# Substitutions in an antibody Fv designed against a TumE family protein

The target is a toxin-antitoxin system TumE family protein from Spirosoma.

Target sequence (residues cited without a prefix): MKLRIEFIDESVLYTNEYITSTIRKYAFQWQTASDSWLVRWDNVPHFPKIASFPHHRHDYRTGQEVVTDSFDVVLIDVLIYIGDQLQKA

Starting Fv (heavy chain H: and light chain L:, each numbered sequentially): VH: DVQLVESGGGLVQPGGSRKLSCAASGFTDRFDYMHWVRQAPEKGLEWVAYIGHGGASKYYADTVKGRFTISRDNPKNTLFLQMTSLRSEDTAMYYCARQEEDFERGLNGMDVWGAGTTVTVSS VL: DIQLTQSPASLAVSLGQRVTISCRASESVDSNGSSYLQWYQQKPGQPPKLLIYAASNLLSGVPARFSGSGSGTDFSLNIHPVEEDDIAMYFCQQGFGLPFTFGGGTKLEIK

The two are predicted to dock like this:
Amino acid sequence: MKLRIEFIDESVLYTNEYITSTIRKYAFQWQTASDSWLVRWDNVPHFPKIASFPHHRHDYRTGQEVVTDSFDVVLIDVLIYIGDQLQKA
Amino acid sequence: DVQLVESGGGLVQPGGSRKLSCAASGFTDRFDYMHWVRQAPEKGLEWVAYIGHGGASKYYADTVKGRFTISRDNPKNTLFLQMTSLRSEDTAMYYCARQEEDFERGLNGMDVWGAGTTVTVSS
Amino acid sequence: DIQLTQSPASLAVSLGQRVTISCRASESVDSNGSSYLQWYQQKPGQPPKLLIYAASNLLSGVPARFSGSGSGTDFSLNIHPVEEDDIAMYFCQQGFGLPFTFGGGTKLEIK
């Protein structure tokens, strides 16, 4: 399932989820209105050495990609995070 | 349909530079990743680098890190590989390839490939 | 890096026979119930073509005489019955960890 969610500052969250009885795969990608990447959460394996593998978080806001641990997030977790970030702005 | 056409190959001396291009048509998905994969003459395939749609997510094989730069120009639907400090072992056919992020299918596989462009590093 | 070892490196068979190509990974390429292993066909003078994704799933348009199996570290590509159009190099590829890697390839010839 793919969704596009627009926020009050015109930033956008793109979602991609695939769920079966035994498998959950996800990518949540937060971007500016001009398509600059802000934060991405996904569990697509790329980084076997991260403690939370396959779950990880990409942060692009400093101009360099920073990949860190992430728990197994669902959409509401991501929406809460983005909402908190928008209040601090 | 996505179609990929590489260009910019040719003969170059060791230590030289070359910029490869990959013209793409039919891109429609914001989750697409683009790759460069090379194949030395009569050898196997070697993954070189990839870049995400927005251009921020980039990764390189250790054999090219620091010498090669992947980039993309989304308005022109073009992928680039800037190669510098070229060595004889960089001689290969260079393919560009598309990875669609389809969690049901593909699973980090490359489903569309260009025909390739040859880089020959020789004195 | 995850090393993929293919065997055999080459083989020649008669039309109609069965071919099995092995790919062994240096560590598991499974995550969340999926195997991140693909098979490609490369005919002479052509780019690679994706045949099988996730170890066992045929891409649309790939003939049913191709099949894939395996999980974890041990994978196989099977071709039965072999046809003349199957003369090619075959490569496995893992998408589990960066850098992505390919097996060394298997050359299939017809006697």

All structures and binding changes are computed predictions for each variant, not measurements.

## Trial 1

With H:Tyr50→Phe + L:Tyr36→Lys, the binder is predicted to hold the target less firmly. In the parent, the starting design, H:Tyr50 in CDR-H2 grazes His46, and L:Tyr36 in CDR-L1 rests against Pro45. The variant has no reliable placement, so its contacts are unknown. Trading an aromatic ring for a flexible cation probably suits proline poorly, although the lost H:Tyr50 hydroxyl may also matter.

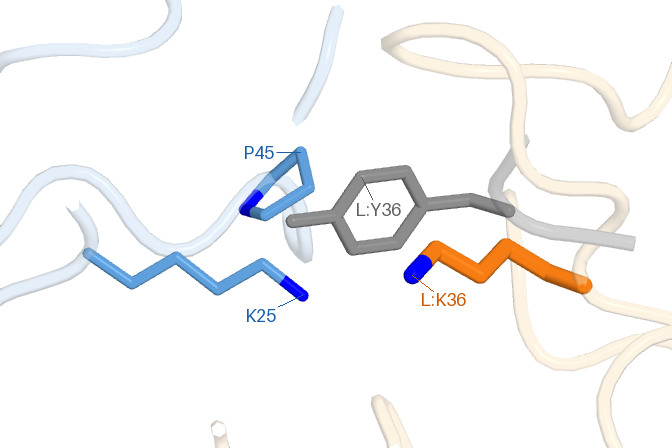
L:Tyr36→Lys near Lys25 and Pro45, with the old side chain gray, the new one orange and target residues blue. The close-ups each come from a single predicted structure, whose polar contacts are dashed; some don't hold up in repeat predictions, and the text doesn't count them.

## Trial 2

Once H:Glu101→Asp + L:Tyr36→Ala is introduced, the binder is expected to grip more loosely than the parent. H:Glu101 in CDR-H3 forms a salt bridge with Arg40; aspartate keeps the charge but may fall short of it. Alanine removes the ring that meets Pro45. Neither explanation can be checked, because the binding geometry is uncertain.

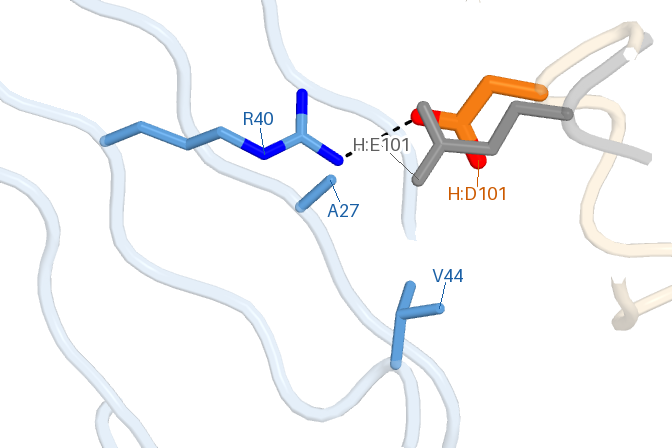
H:Glu101→Asp with Ala27, Arg40 and Val44.

## Trial 3

Checked in silico, H:His53→Ala + H:Tyr59→Lys + H:Glu101→Tyr + H:Leu107→Gln looks like a downgrade, and yields no dependable complex. H:His53 and H:Leu107 only brush Trp37 and Lys25, respectively. The likelier costs are the charge pairing with Arg40 and the ring of H:Tyr59, a CDR-H2 residue that lies against Phe47 and Glu65 and hydrogen-bonds to the latter.

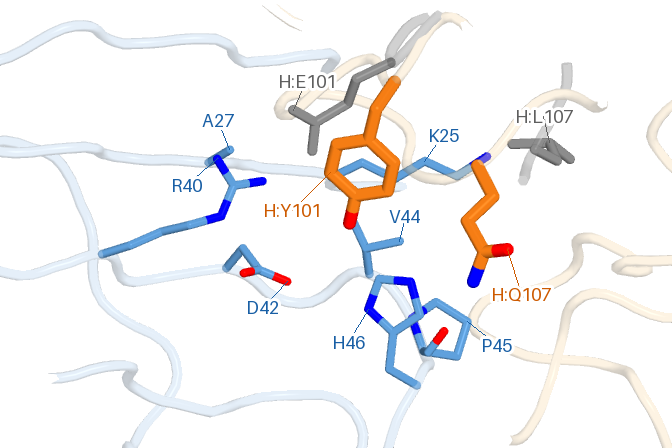
H:Glu101→Tyr + H:Leu107→Gln overlaid on the parent's pose, with Lys25, Arg40 and His46.

## Trial 4

When H:Arg30→Gln + H:Ala56→Pro is introduced, the modelled complex is tighter. In CDR-H1, H:Arg30 gives up its packing and hydrogen bond with Tyr14 and its salt bridge with Asp35, leaving glutamine in marginal contact with Tyr14 and Gln31. In CDR-H2, proline retains alanine's contact with Tyr60 and adds Trp37.

H:Tyr33 and H:Tyr50 now press against His46, the latter with a hydrogen bond, while the H:Asn108 bond to Pro45 and the L:Phe96 contact with Pro48 lapse. Better ring packing plausibly outweighs the losses. This variant becomes the parent.

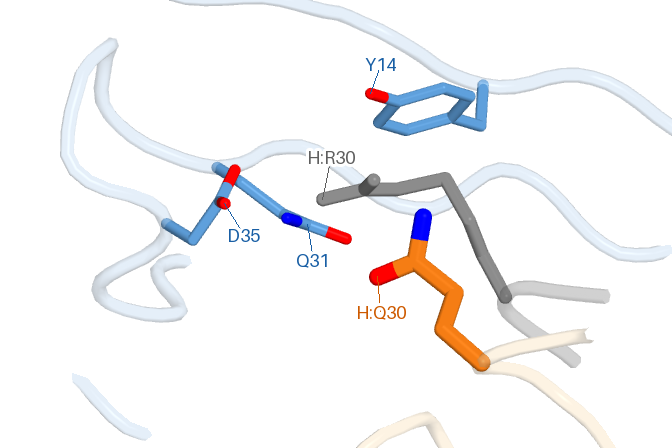
H:Arg30→Gln with Tyr14, Gln31 and Asp35.

## Trial 5

After H:Gly52→Arg + H:Gly106→Leu, the binder is predicted to hold on far more tightly than the parent. H:Gly52 in CDR-H2 has no stable partner, whereas arginine lies against Trp37, despite approaching the like-charged Arg40. In CDR-H3, leucine makes no lasting contact where glycine skimmed Lys25.

Trp37 also gains hydrogen bonds from H:Gln30 and the H:Gly54 backbone, and packing from H:Phe31. Enclosing the indole may more than repay the hydrogen bonds lost from H:Tyr50 to His46 and from H:His53 to Gln29 and Arg40. Neither substitution is tested alone, and both are carried forward.

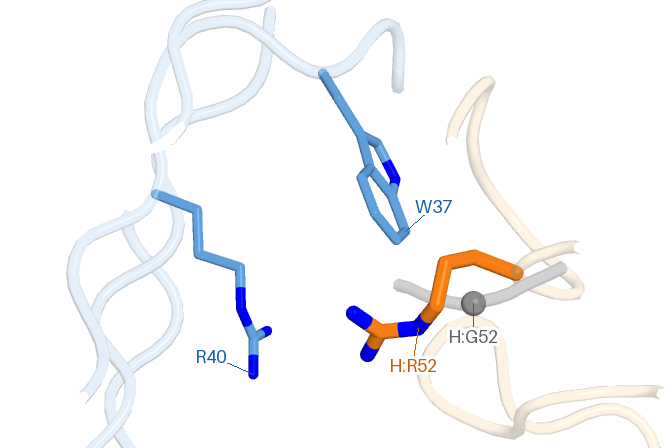
H:Gly52→Arg with Trp37 and Arg40.

## Trial 6

With H:Tyr50→Arg + H:Arg105→Lys, the computed hold on the target is much less firm, and no credible binding mode emerges. H:Tyr50 sits at the edge of His46 in this parent, while H:Arg105 in CDR-H3 has no persistent partner. A second arginine near H:Arg52 and the target's Arg40 may concentrate too much positive charge.

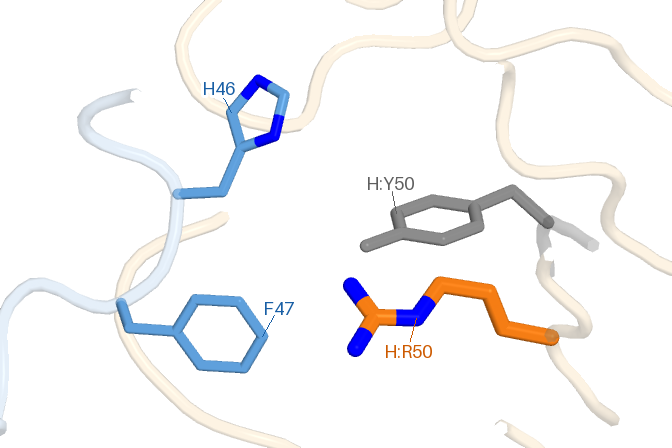
H:Tyr50→Arg with His46 and Phe47.

## Trial 7

Once H:Arg52→Tyr + H:Tyr59→Trp + H:Leu107→Asn + L:Ser34→Pro is introduced, the predicted grip is far looser. The substitutions replace the arginine against Trp37, the tyrosine bonded to Glu65, and a leucine and serine beside Lys25. Proline cannot reproduce the hydrogen bond from L:Ser34 to Lys25 and may distort CDR-L1. Without a trustworthy structure, the loss cannot be apportioned.

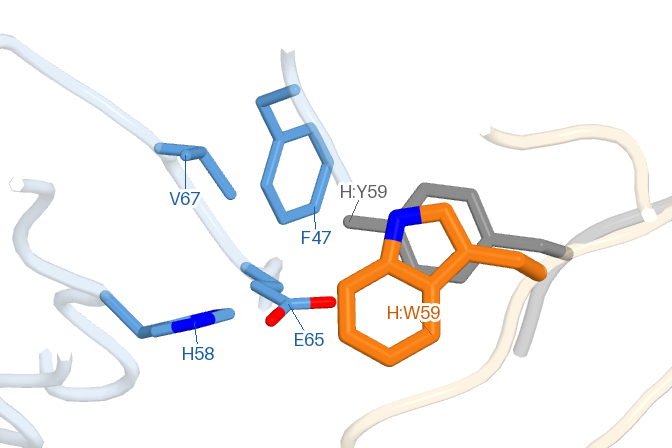
H:Tyr59→Trp with Phe47, His58, Glu65 and Val67.

## Trial 8

In silico, H:Phe31→Lys + H:Ser57→Ala + H:Phe103→Tyr + L:Phe100→Gly looks like a major downgrade. In the parent, H:Phe31 contacts Tyr14, Gln29 and Trp37, H:Ser57 hydrogen-bonds to Glu65, and L:Phe100 in CDR-L3 abuts His46. H:Phe103 in CDR-H3 nestles among Asn16, Tyr18, Lys25, Tyr26, Ala27 and Val44. The variant cannot be placed with confidence, plausibly because aromatic packing is stripped from separate patches at once.

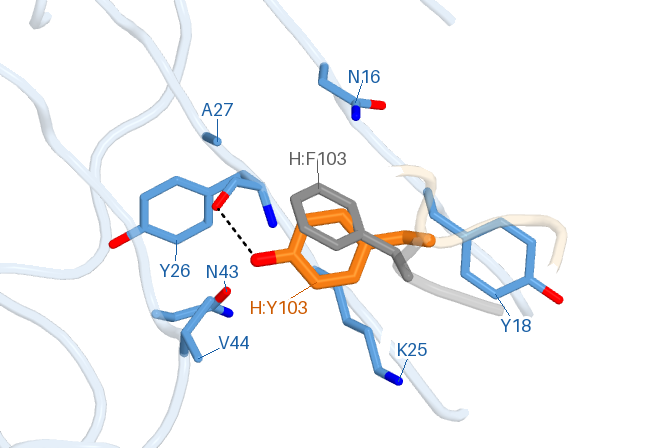
H:Phe103→Tyr with Asn16, Tyr18, Lys25, Tyr26, Ala27 and Val44.

## Trial 9

When H:Arg52→Leu + H:Gly54→Asp + H:Phe103→Leu + L:Ser31→Phe is introduced, the predicted complex is much weaker and its arrangement unresolved. The first two substitutions alter CDR-H2 where it meets Trp37. Leucine may underfill the site of H:Phe103, and phenylalanine may crowd Pro45, which L:Ser31 in CDR-L1 contacts in the parent.

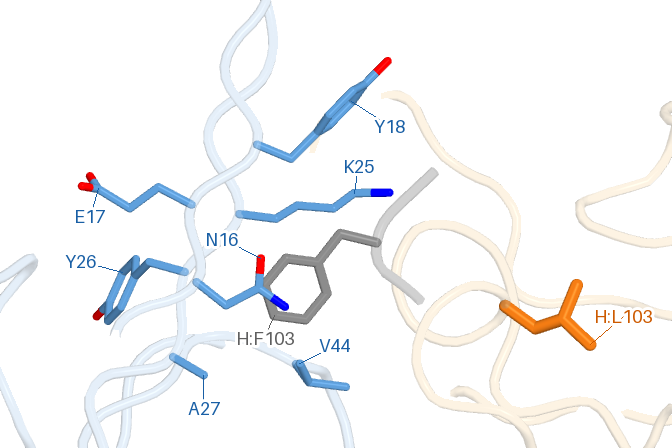
H:Phe103→Leu overlaid on the parent's pose, with Asn16, Tyr18, Lys25, Tyr26 and Val44.

## Trial 10

After H:Gly54→Phe + L:Phe100→Met, the binder is expected to hold on far more loosely. H:Phe54 preserves the backbone hydrogen bond to Trp37, but H:Gln30 and H:Phe31 disengage from that tryptophan. Methionine only skims His46, where phenylalanine sat closely, and the backbone bond between L:Leu98 and His46 disappears.

H:Gln30 instead engages Tyr14 and Gln29, and H:Asp29 pairs with Lys2. These gains apparently fail to offset the loosening around Trp37 and His46.

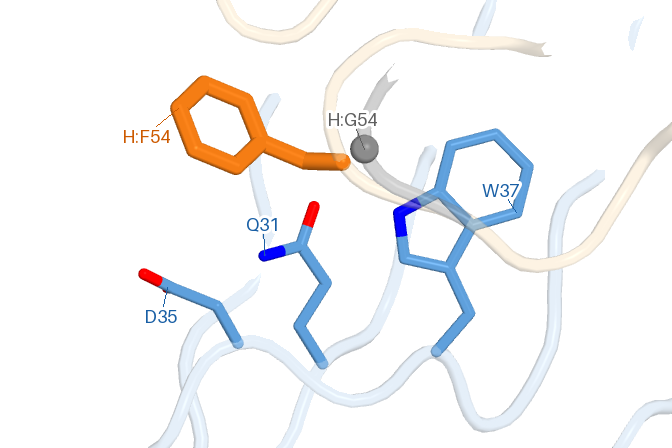
H:Gly54→Phe with Gln31, Asp35 and Trp37.

## Trial 11

With L:Ser31→Gly + L:Tyr36→Phe, the modelled binder holds the target less firmly. Phenylalanine maintains tyrosine's contact with Pro45, but glycine forfeits serine's. L:Asn32 shifts its hydrogen bond from the Arg24 backbone to that of Asn43, and H:Phe103 loses Tyr18. Retaining the ring thus seems insufficient to hold CDR-L1 in place when these small polar groups are removed.

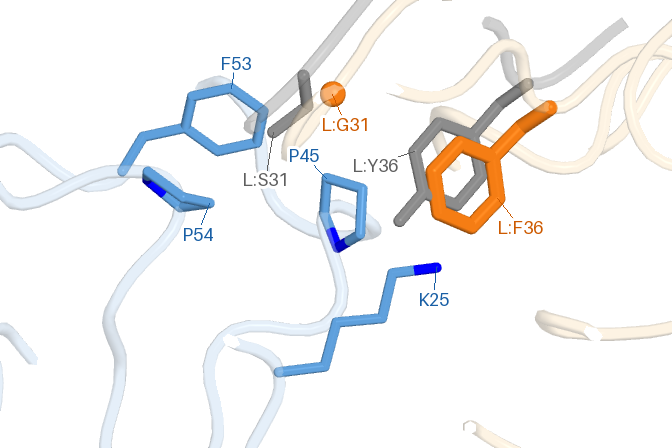
L:Ser31→Gly + L:Tyr36→Phe with Lys25, Pro45, Phe53 and Pro54.

## Trial 12

Once H:Glu104→Ile + L:Ser31→Leu is introduced, the computed grip is far looser than the parent's. Isoleucine in CDR-H3 makes only glancing contact with Tyr18, against which glutamate lay. Leucine keeps Pro45 and adds Pro54, and new contacts form with Tyr18, Lys25 and His46.

However, H:Gln30, H:Phe31 and H:Gly54 all lose their interactions with Trp37. The local gains may come with a shift of the whole Fv that sacrifices this more valuable patch.

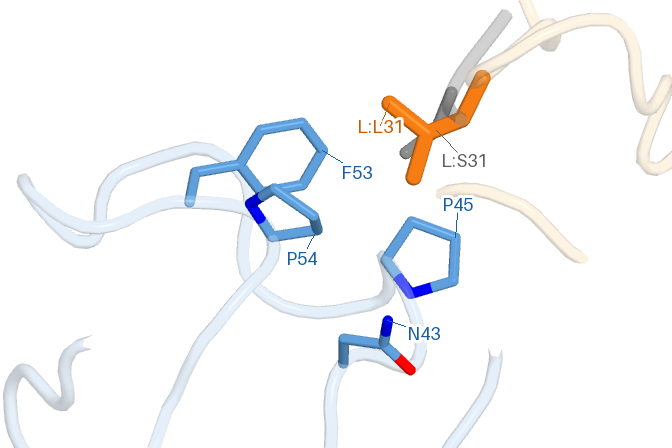
L:Ser31→Leu with Asn43, Pro45, Phe53 and Pro54.

## Trial 13

Checked computationally, H:Tyr59→Ile + H:Leu107→Arg looks like a downgrade. Isoleucine still meets Phe47 but loses both the packing and the hydrogen bond with Glu65. In CDR-H3, arginine replaces leucine's light touch on Lys25 with a nearby positive charge. L:Ser34 loses its hydrogen bond to that lysine, while L:Asn32 gains Ile23. Repulsion and the missing tyrosine could both contribute.

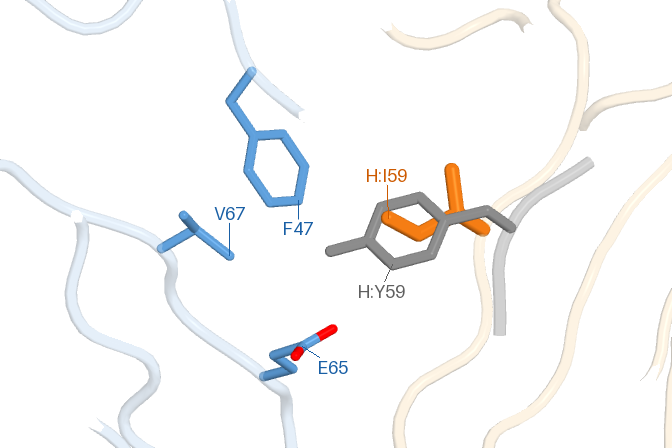
H:Tyr59→Ile with Phe47, Glu65 and Val67.

## Trial 14

When H:Gly54→Ala + L:Ser31→Gly + L:Gly97→Ala + L:Phe100→Tyr is introduced, the complex is predicted to be much weaker, with no well-defined orientation. In the parent, H:Gly54 bonds to Trp37 and L:Ser31 contacts Pro45. L:Gly97 in CDR-L3 passes close to His46 and Pro48, and L:Phe100 flanks His46. Even an added methyl or hydroxyl may disturb these closely fitted loops, although no single cause can be identified.

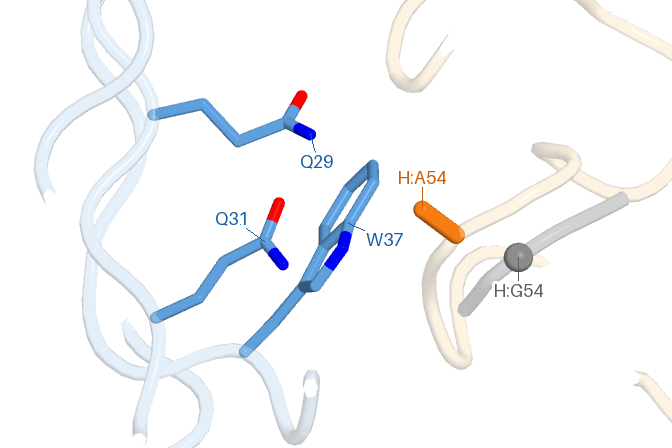
H:Gly54→Ala with Gln29, Gln31 and Trp37.

## Trial 15

After H:Arg105→Lys + H:Asn108→Asp + L:Asn32→Ile + L:Phe96→Gln, the binder is predicted to hold on more tightly than the parent. In CDR-L1, isoleucine exchanges asparagine's hydrogen bond to the Arg24 backbone for packing against Arg24 and Pro54. In CDR-L3, glutamine keeps Phe53 and contacts Pro45 in place of Pro48. Neither H:Lys105 nor H:Asp108 engages the target steadily, so the parent's bond from H:Asn108 to the Pro45 backbone is lost.

Elsewhere, H:Leu106 settles against Tyr18 and Ile23, H:Tyr50 regains its hydrogen bond to His46, and L:Leu98 leaves Phe47. Broader nonpolar packing may explain the gain. The tolerance of H:Lys105 here also points to H:Tyr50→Arg as the likelier problem in trial 6. This variant becomes the parent.

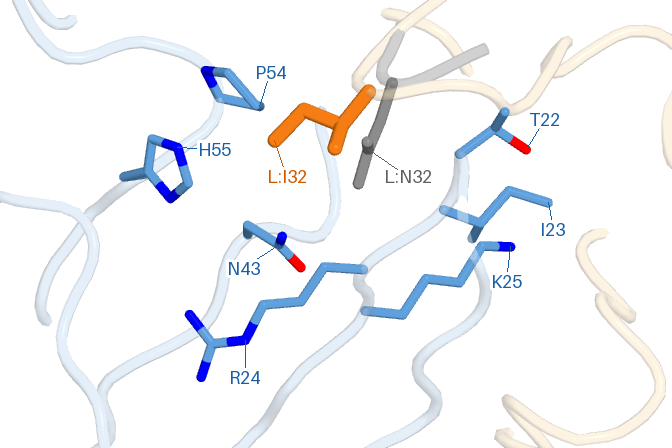
L:Asn32→Ile with Ile23, Arg24, Lys25, Asn43 and Pro54.

## Trial 16

With H:Phe103→Tyr + H:Leu106→Phe + H:Asp108→Thr + L:Tyr36→Trp, the binder is expected to hold the target much less firmly. H:Tyr103 keeps phenylalanine's packing and adds Tyr18, which H:Phe106 loses while retaining Ile23 and Lys25. L:Trp36 still meets Pro45, and H:Thr108, like aspartate, has no regular partner.

H:Pro56 gains Gln64 and Glu65, and L:Ile32 gains Asn43, but H:Tyr50 releases His46 and H:Gly54 loses its bond to Trp37. The bulkier side chains may displace the Fv from those anchors.

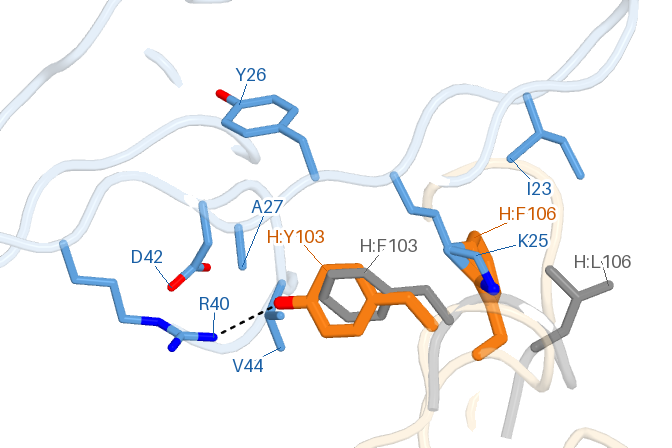
H:Phe103→Tyr + H:Leu106→Phe with Ile23, Lys25, Tyr26, Ala27 and Val44.

## Trial 17

Once H:Tyr59→Phe + L:Tyr36→Lys is introduced, the predicted grip is far looser, and the binder finds no reliable position. Phenylalanine lacks the hydroxyl that presumably supplies the hydrogen bond to Glu65. Lysine removes the ring against Pro45 and may bring a positive charge near Lys25. Either change could account for the loss.

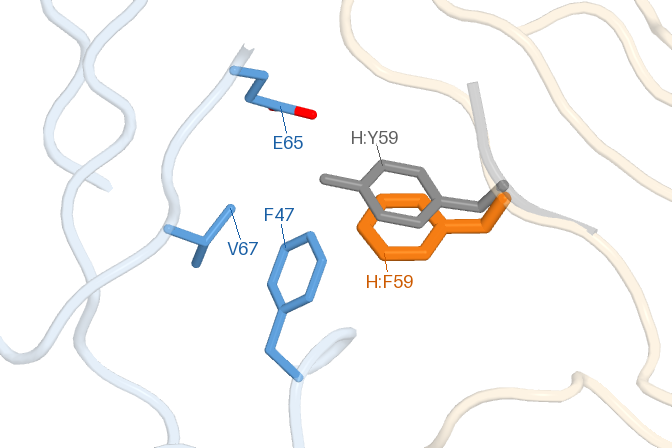
H:Tyr59→Phe overlaid on the parent's pose, with Phe47, Glu65 and Val67.

## Best design and target preferences

The best design is the trial 15 variant, which also carries the substitutions of trials 4 and 5. It is predicted to bind far more tightly than the starting Fv, with a confidently modelled interface.

Final sequence: VH: DVQLVESGGGLVQPGGSRKLSCAASGFTDQFDYMHWVRQAPEKGLEWVAYIRHGGPSKYYADTVKGRFTISRDNPKNTLFLQMTSLRSEDTAMYYCARQEEDFEKLLDGMDVWGAGTTVTVSS VL: DIQLTQSPASLAVSLGQRVTISCRASESVDSIGSSYLQWYQQKPGQPPKLLIYAASNLLSGVPARFSGSGSGTDFSLNIHPVEEDDIAMYFCQQGQGLPFTFGGGTKLEIK

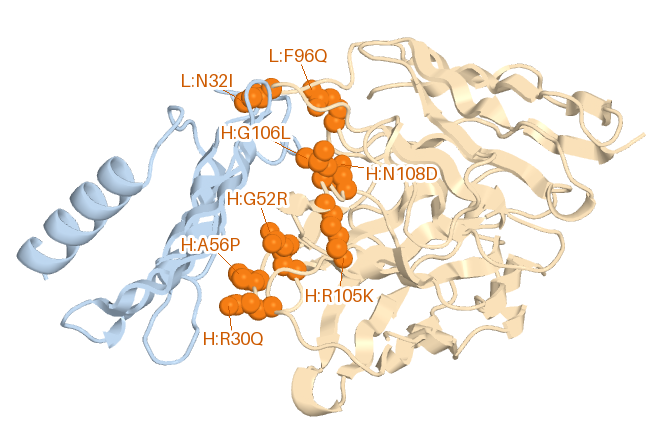
The whole final complex, with the target pale blue, the binder pale orange and side chains that differ from the start as orange spheres.

Because every trial combines substitutions, preferences at single positions are inferences. The predictions favor enclosing Trp37 with an aromatic ring at H:Phe31, a long side chain at H:Arg52 and a compact ring at H:Pro56, supported by hydrogen bonds from H:Gln30 and the H:Gly54 backbone. They also favor aromatic residues around the Pro45–His46 loop, namely H:Tyr33, H:Tyr50, L:Tyr36 and L:Phe100. Small residues suit L:Ser31 and L:Gly97, and both L:Gly97 and L:Leu98 bond to this loop through their backbones.

On the strands around Tyr18 and Lys25, the favored partners are phenylalanine at H:Phe103 and an aliphatic side chain at H:Leu106, with L:Ile32 bridging Arg24 and Pro54. The preferred polar anchors are a full-length acid at H:Glu101 for Arg40 and hydroxyls at H:Ser57 and H:Tyr59 for Glu65.

The predictions argue against replacing L:Tyr36 or H:Tyr59, adding a side chain at H:Gly54, placing positive charge beside Lys25, or enlarging residues that already fit. Above all, they disfavor new contacts that come at the expense of Trp37 or His46.